The site on this Rrf2 family transcriptional regulator poses a mixed chemical problem: hydrophobic side chains lie among acidic and polar ones, spread over helices and loops. A binder has to cover that surface while paying for the water it strips from polar groups.

Target sequence: MKYSLQLSDAIHILAYIHIFQGTDLLSSDMIASSIETNPTNVRKIMSQLKKADLIHTTSGKPTPVLAKAPENINLLEIYRSIEGNTNLIQVDPKTNPNCVVGANIQEVLAATYSRLQKKVEEEMTVITLDGLIKQIALSEKEKRPENQPLVEKFL

Starting binder, 89 residues: GLEAKKRKVDREYKRVKKALEKYIREVGSEKVRDLTQMTLIFYRYFYIFQQSAKSLEGFDRLKKHQDKFVESIRDKNEELYNIVKKALS

In silico complex, binder last:
Amino acid sequence: MKYSLQLSDAIHILAYIHIFQGTDLLSSDMIASSIETNPTNVRKIMSQLKKADLIHTTSGKPTPVLAKAPENINLLEIYRSIEGNTNLIQVDPKTNPNCVVGANIQEVLAATYSRLQKKVEEEMTVITLDGLIKQIALSEKEKRPENQPLVEKFL
Amino acid sequence: GLEAKKRKVDREYKRVKKALEKYIREVGSEKVRDLTQMTLIFYRYFYIFQQSAKSLEGFDRLKKHQDKFVESIRDKNEELYNIVKKALS
């Protein structure tokens, strides 16, 4: 069973656009190859990112750019661009109302999950695209030192 | 087929890599050396994506992008372009 990987793909696209800015590697075919998905899926997610003002595009040119500096793009903005106001954790909507547990568990968990969601969103606000790109660059430098000229400016 | 095309691209990559590594060692200009290093890095990414292609159609689209990249080198450094084209011939 597959579940949505759209948030992960959105972050991937944003990082890719920034790392390969100014190169010939920015087409949706190239981005799709990096993710291992189809170009149509990449264009769908890019459309969502554009609507959320996280990227700018030029019609007919493979020249997407970040709409603002990566240190000013946080994980919550990216999450919202893909999932809107949907919560990560769902309460089971079907429980027996004639049982002491089933009659009460939904509202108890809704309150609990709301607190968890708030903490998650607070953390997402402080995680920046810049920080994630730096971690990617550090990892690549360790794994493939020959790529240091590509990644050095993001360290 | 796709497998035969991937083998051809692998041979081309090995020749380009060897030629560009030699040029990096021999060229005196730091600017040209840096450009050559970046050219090799980008060429390698086209190669990696082509080797990961799962269909002939996807492979061919990636090849077209790589061909455009190679032609674009001429505007930046004609000697480097000639080195790459010779390795591909």
């Amino acid at each position: 069973m597959k579940y949505s990987l759209q948030l992960s793909d959105a972050i991937h696209i944003l990082a890719y656009i920034h790392i390969f800015q100014g190169t010939d590697l920015l087409s949706s075919d190239m981005i799709a190859s990096s993710i291992e998905t189809n170009p149509t899926n990449v264009r769908k997610i890019m459309s969502q990112l554009k609507k959320a003002d996280l990227i700018h595009t030029t019609s007919g040119k493979p020249t997407p750019v970040l709409a603002k500096a990566p240190e000013n793009i946080n994980l919550l903005e990216i999450y919202r661009s893909i999932e809107g106001n949907t919560n990560l954790i769902q309460v089971d909507p079907k429980t027996n109302p004639n049982c002491v547990v089933g009659a009460n568990i939904q509202e108890v968990l809704a309150a609990t999950y709301s607190r968890l969601q708030k903490k998650v969103e607070e953390e997402m606000t402080v995680i920046t695209l810049d920080g994630l790109i730096k971690q990617i660059a550090l990892s690549e430098k360790e794994k493939r030192p020959e790529n240091q000229p590509l990644v050095e400016k993001f360290l | 087929g796709l497998e035969a095309k991937k083998r051809k691209v692998d041979r081309e990559y090995k020749r380009v890599k060897k030629a560009l590594e030699k040029y990096i060692r021999e060229v005196g200009s730091e600017k040209v050396r840096d450009l050559t290093q970046m050219t090799l890095i980008f060429y390698r990414y086209f190669y990696i994506f082509q080797q990961s292609a799962k269909s002939l159609e996807g492979f061919d689209r990636l090849k077209k992008h790589q061909d455009k990249f190679v032609e674009s080198i001429r505007d930046k450094n004609e000697e480097l372009y000639n080195i790459v084209k010779k390795a591909l011939s």

The minibinder meets the site with two helices. On helix 2, Met38 and Ile41 lie against target Pro149 and Leu150, while Phe42, Tyr45, Phe46 and Phe49 cover a patch around target Leu25 and Met30. Helix 3 faces target Asp24, Asp29 and Met30. Nothing here is measured in a laboratory; structures and outcomes alike are computed.

## Candidate 1: Q37W and F69R

Q37W and F69R are evaluated together, and the predicted effect on binding is strongly unfavorable. Binder Gln37 originally grazes target Pro149, and binder Phe69 rests against target Asp24. The variant cannot be placed reliably, so neither edit can be singled out.

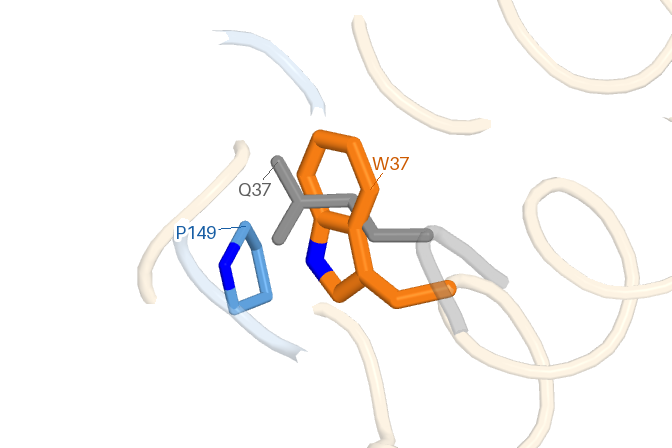
Q37W near target Pro149, overlaid on the earlier pose, with the old side chain gray, the new one orange and target residues blue. The close-ups each come from a single predicted structure, whose polar contacts are dashed; some don't hold up in repeat predictions, and the text doesn't count them.

## Candidate 2: F49D and L62V

The F49D, L62V mutant looks like a large step backward in the prediction. Both original side chains touch target Met30. No dependable pose emerges, but a carboxylate and a shorter branch plausibly make a poorer cover for methionine.

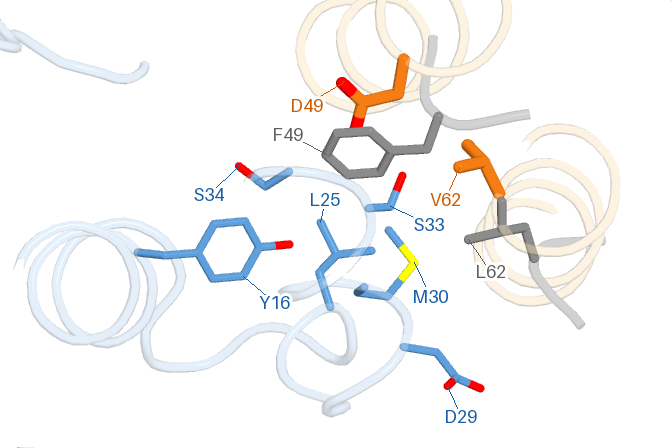
F49D and L62V near target Met30, Ser33 and Ser34.

## Candidate 3: F46Y and L62A

With F46Y and L62A, the modelled interaction suffers badly. Binder Phe46 sits on target Leu25 and shares target Met30 with binder Leu62. The new arrangement is uncertain; a buried hydroxyl, a gap left by alanine, or both could be responsible.

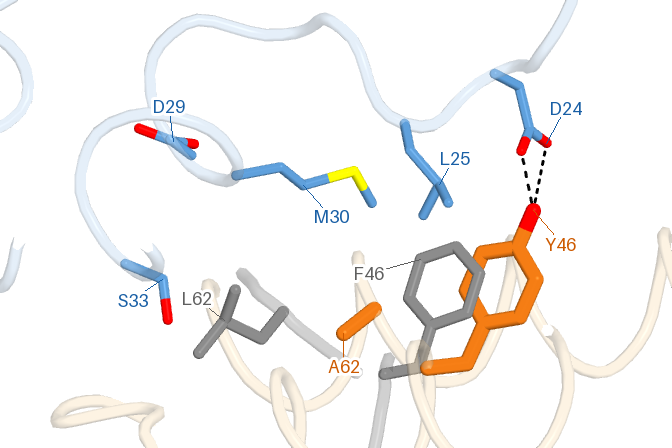
F46Y and L62A near target Leu25, Asp29 and Met30.

## Candidate 4: F69M

In the model, F69M renders the binder less sticky toward the target. Methionine only brushes target Asp24, suggesting that the flat ring on helix 3 fits this loop better than a flexible chain does.

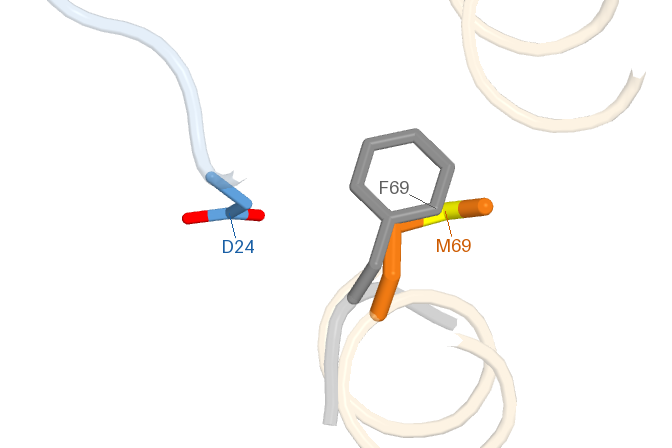
F69M beside target Asp24.

## Candidate 5: F49V

One would expect the F49V variant to bind more weakly than the working design. Binder Phe49 spans target Met30, Ser33 and Ser34. The variant's placement is unresolved, but since valine is also hydrophobic, size and shape probably matter here.

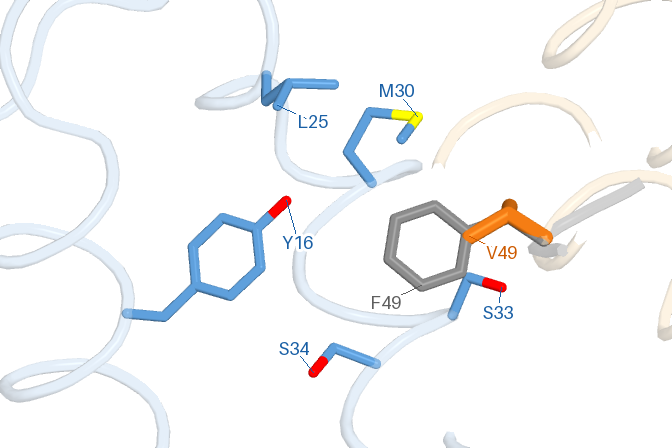
F49V near target Met30, Ser33 and Ser34.

## Candidate 6: I48L

After I48L, the binder is predicted to hold on about as tightly as the working design does. Neither side chain makes lasting contact with the target from this helix 2 position, and the edit is not kept.

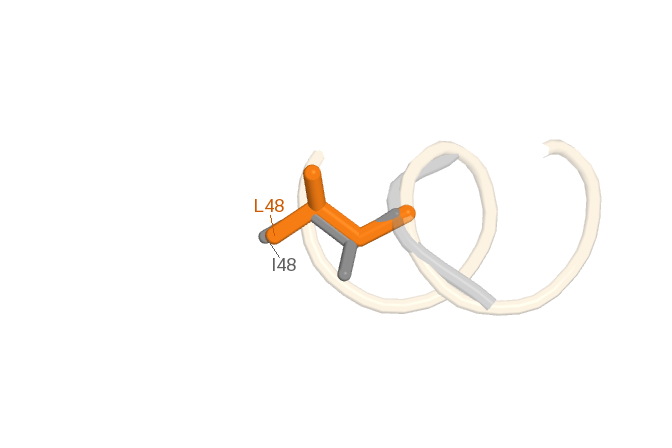
I48L, with no target residue near enough to draw.

## Candidate 7: F46D and H65N

For F46D with H65N, the computed call is unfavorable. Binder His65 normally hydrogen-bonds to target Asp29 and touches Met30, while the new aspartate replaces a ring lying on target Leu25 and Met30. Either substitution could hurt, and there is no trustworthy pose to consult.

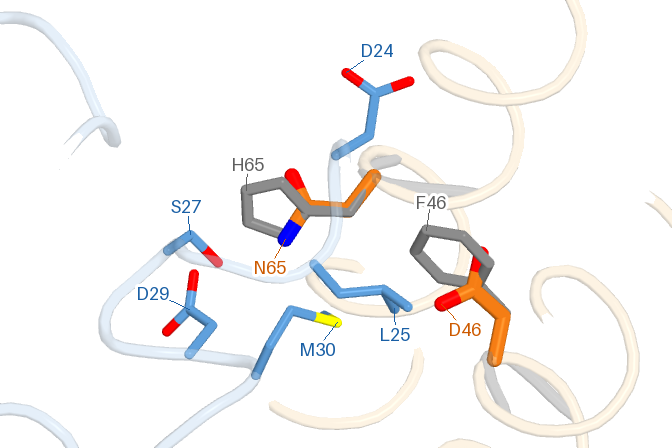
F46D and H65N overlaid on the earlier pose, near target Leu25, Asp29 and Met30.

## Candidate 8: G58M

The G58M mutant looks like an improvement in the prediction. Glycine offers no steady contact from helix 3, whereas methionine reaches target Asp29 and Pro39. The added packing probably helps, and methionine also suits a helix better than glycine. G58M enters the working design.

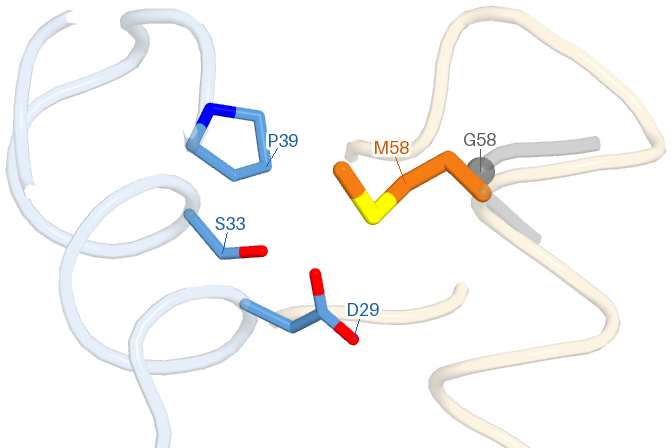
G58M near target Asp29, Ser33 and Pro39.

## Candidate 9: D34R and F42V

With D34R and F42V on helix 2, the predicted interaction benefits. Binder Asp34 has no regular partner, but arginine forms a salt bridge with target Glu152. Valine retains phenylalanine's contacts with target Thr23 and Leu25.

Nearby, binder Gln37 settles against target Pro149, and binder Tyr45 trades contact with target Leu150 for a hydrogen bond to target Asn147. The salt bridge is an appealing explanation, though neither edit is tested alone. Both carry forward.

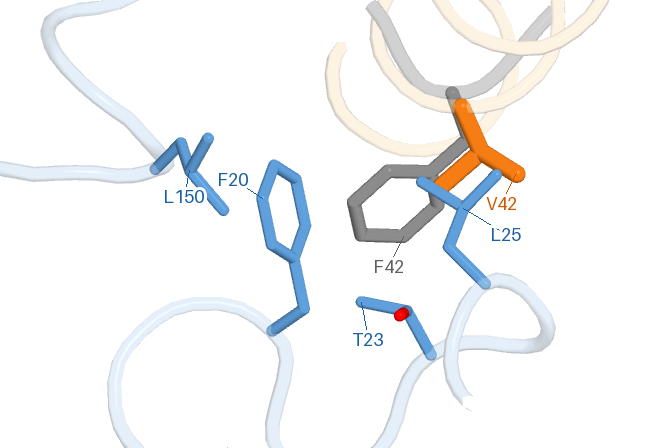
F42V near target Phe20, Thr23, Leu25 and Leu150.

## Candidate 10: F46P and H65F

F46P and H65F leave the modelled binder far less sticky, with no clear placement. Proline removes a ring that now touches target Asp24, Leu25 and Met30, and may distort helix 2. Phenylalanine cannot reproduce histidine's hydrogen bond to target Asp29.

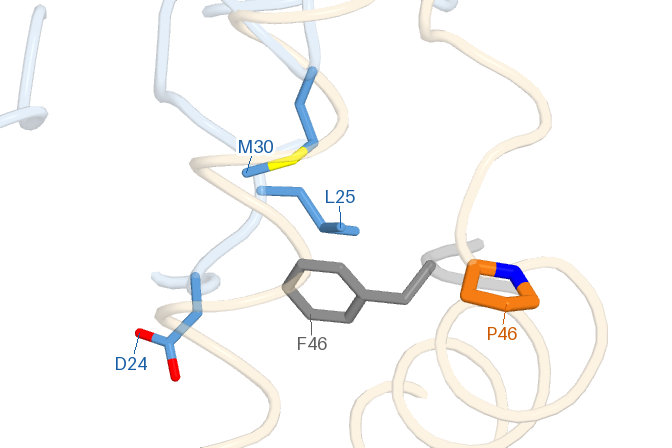
F46P overlaid on the earlier pose, near target Asp24, Leu25 and Met30.

## Candidate 11: L62H and H65L

The L62H, H65L variant is expected to bind much more weakly than the working design. Binder His62 keeps contact with target Asp29, adds Met30 and hydrogen-bonds to Ser33. However, binder Leu65 touches only target Met30, giving up the bond to Asp29, and binder Ser72 loses its hydrogen bond to target Asp24. The new contacts apparently fail to compensate.

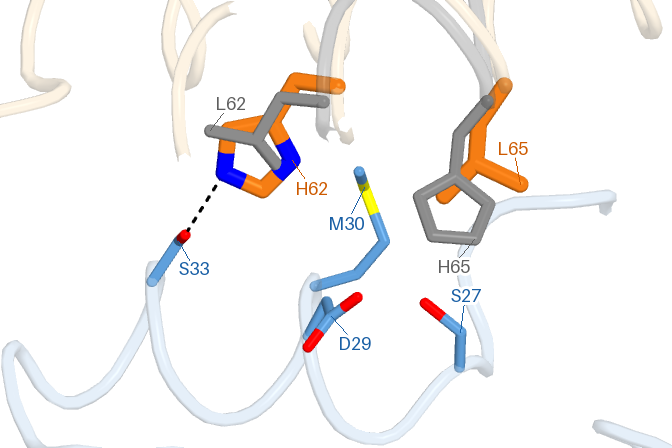
L62H and H65L near target Asp29, Met30 and Ser33.

## Candidate 12: Y45H and S52R

After Y45H and S52R, the binder is predicted to grip more tightly than the working design does. Histidine preserves tyrosine's packing against target Phe20 and Leu25 but loses the hydrogen bond to target Asn147. Farther along helix 2, arginine replaces an unengaged serine and forms a salt bridge with target Glu36. That pairing may drive the gain, although the edits are not separated. Both are kept.

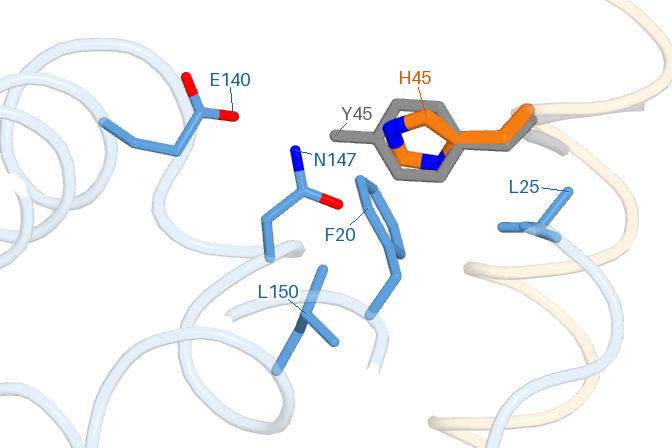
Y45H near target Phe20, Leu25 and Asn147.

## Candidate 13: R61E

R61E is assessed alone, and the predicted effect is unfavorable. A salt bridge to target Asp29 gives way to two neighboring negative charges, and binder His65 also loses its hydrogen bond and packing with that aspartate. Repulsion likely unsettles this part of helix 3.

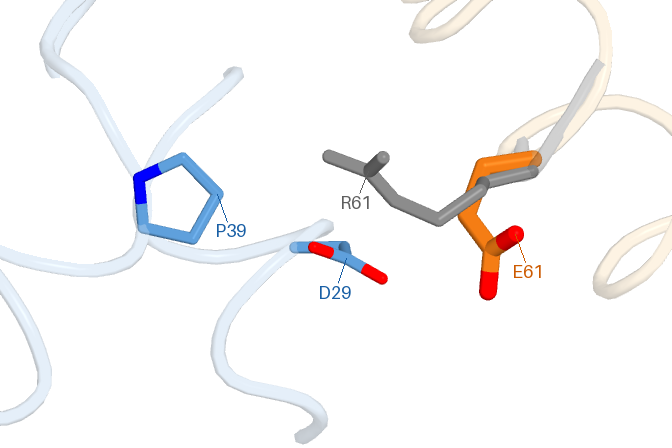
R61E near target Asp29 and Pro39.

## Candidate 14: L62K and H65E

The L62K, H65E mutant looks like a major setback in the model. Both original residues contact target Asp29 and Met30. Lacking a reliable pose, one can only infer that lysine is ill suited to the methionine or that glutamate repels the aspartate.

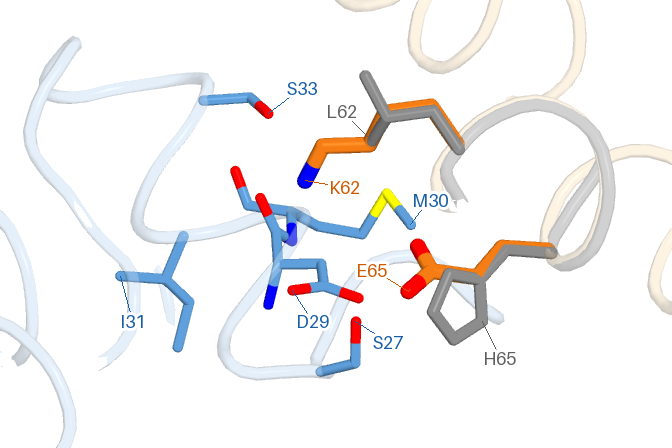
L62K and H65E overlaid on the earlier pose, near target Asp29 and Met30.

## Candidate 15: I41L

With I41L, the computed interaction suffers greatly. Leucine still meets target Asn147 and Leu150, but both it and binder Met38 lose target Pro149. Since the two side chains are isomers, the position of the branch probably governs the fit against this target helix.

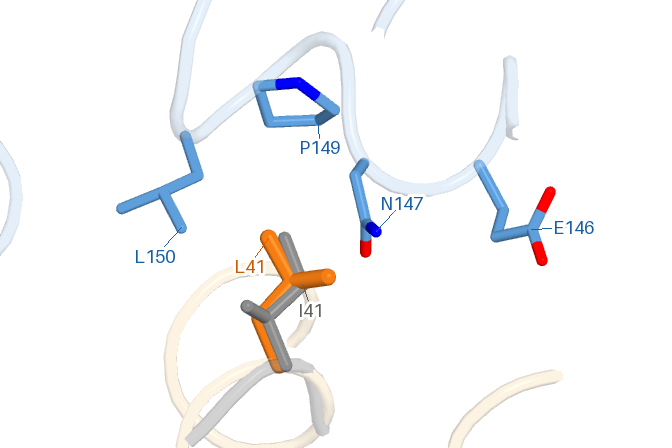
I41L near target Asn147, Pro149 and Leu150.

## Candidate 16: F69E

F69E is predicted to make the binder much less sticky. Glutamate still lies against target Asp24, bringing like charges together, and binder Phe46 loses contact with that aspartate. Repulsion on top of losing the ring could explain a larger penalty than methionine incurs in the earlier design.

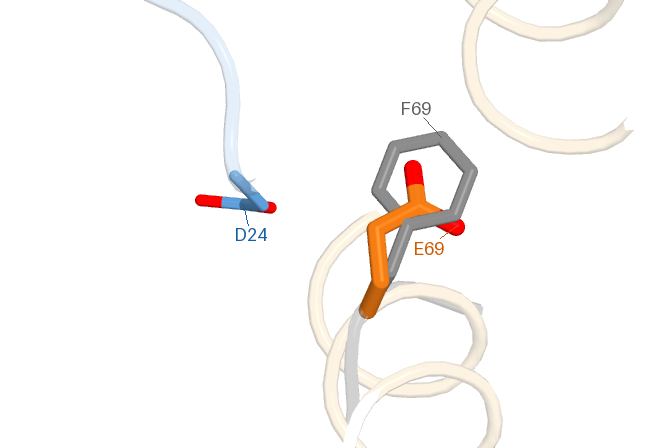
F69E beside target Asp24.

## Candidate 17: R61F and L62F

One would expect R61F with L62F to bind far more weakly than the working design. The rings retain their predecessors' packing partners, yet target Asp29 loses its salt bridge, along with its hydrogen bond and packing with binder His65. Binder Met58 also shifts from target Pro39 to Asp29. Surrounding a carboxylate with nonpolar groups while removing its polar partners is probably costly.

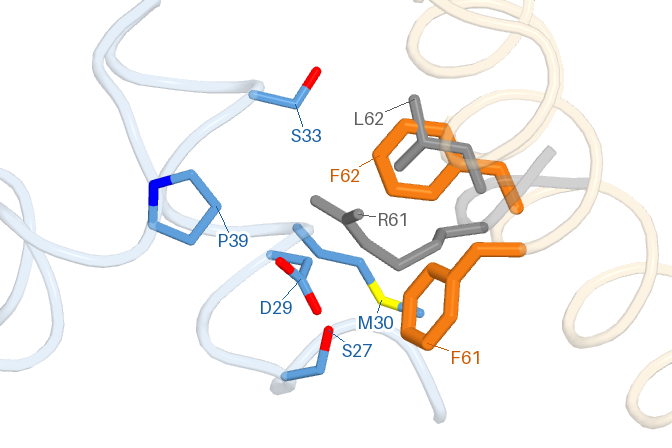
R61F and L62F near target Asp29, Met30 and Pro39.

## The resulting design and its interface

The best design is candidate 12, which carries D34R, F42V, Y45H, S52R and G58M. It is predicted to bind far better than the start, with a confidently modelled interface.

Final sequence: GLEAKKRKVDREYKRVKKALEKYIREVGSEKVRRLTQMTLIVYRHFYIFQQRAKSLEMFDRLKKHQDKFVESIRDKNEELYNIVKKALS

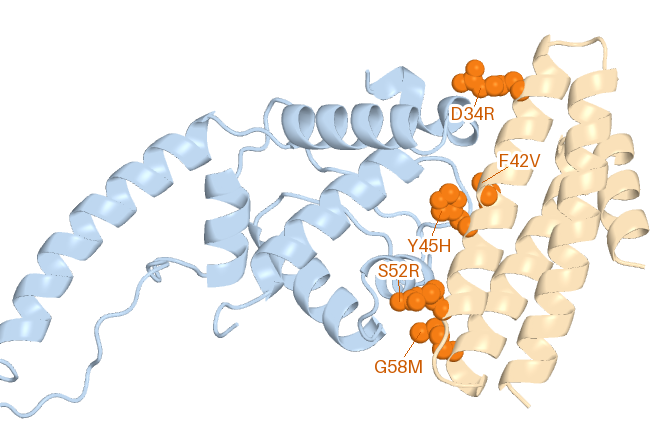
The final complex, with the target pale blue, the binder pale orange and side chains differing from the start as orange spheres.

The predictions favor a closely fitted hydrophobic center. Binder Phe46, Phe49 and Leu62 cover the patch around target Leu25 and Met30, although positions 46 and 62 are only ever edited alongside others. Binder Met38 and Ile41 engage target Pro149 and Leu150, with isoleucine strongly preferred over leucine at 41. Binder Phe69 suits target Asp24, and binder Met58 extends the interface to target Pro39. Binder positions 42 and 45 accept the smaller valine and histidine, at least with their accompanying edits.

Around that center, the predictions favor partners for the target's acids: binder Arg61 and His65 for Asp29, Arg34 for Glu152, and Arg52 for Glu36. They argue against placing negative charge beside target Asp24 or Asp29, replacing Asp29's polar partners with hydrophobic residues, or giving up the binder's rings at 49 and 69.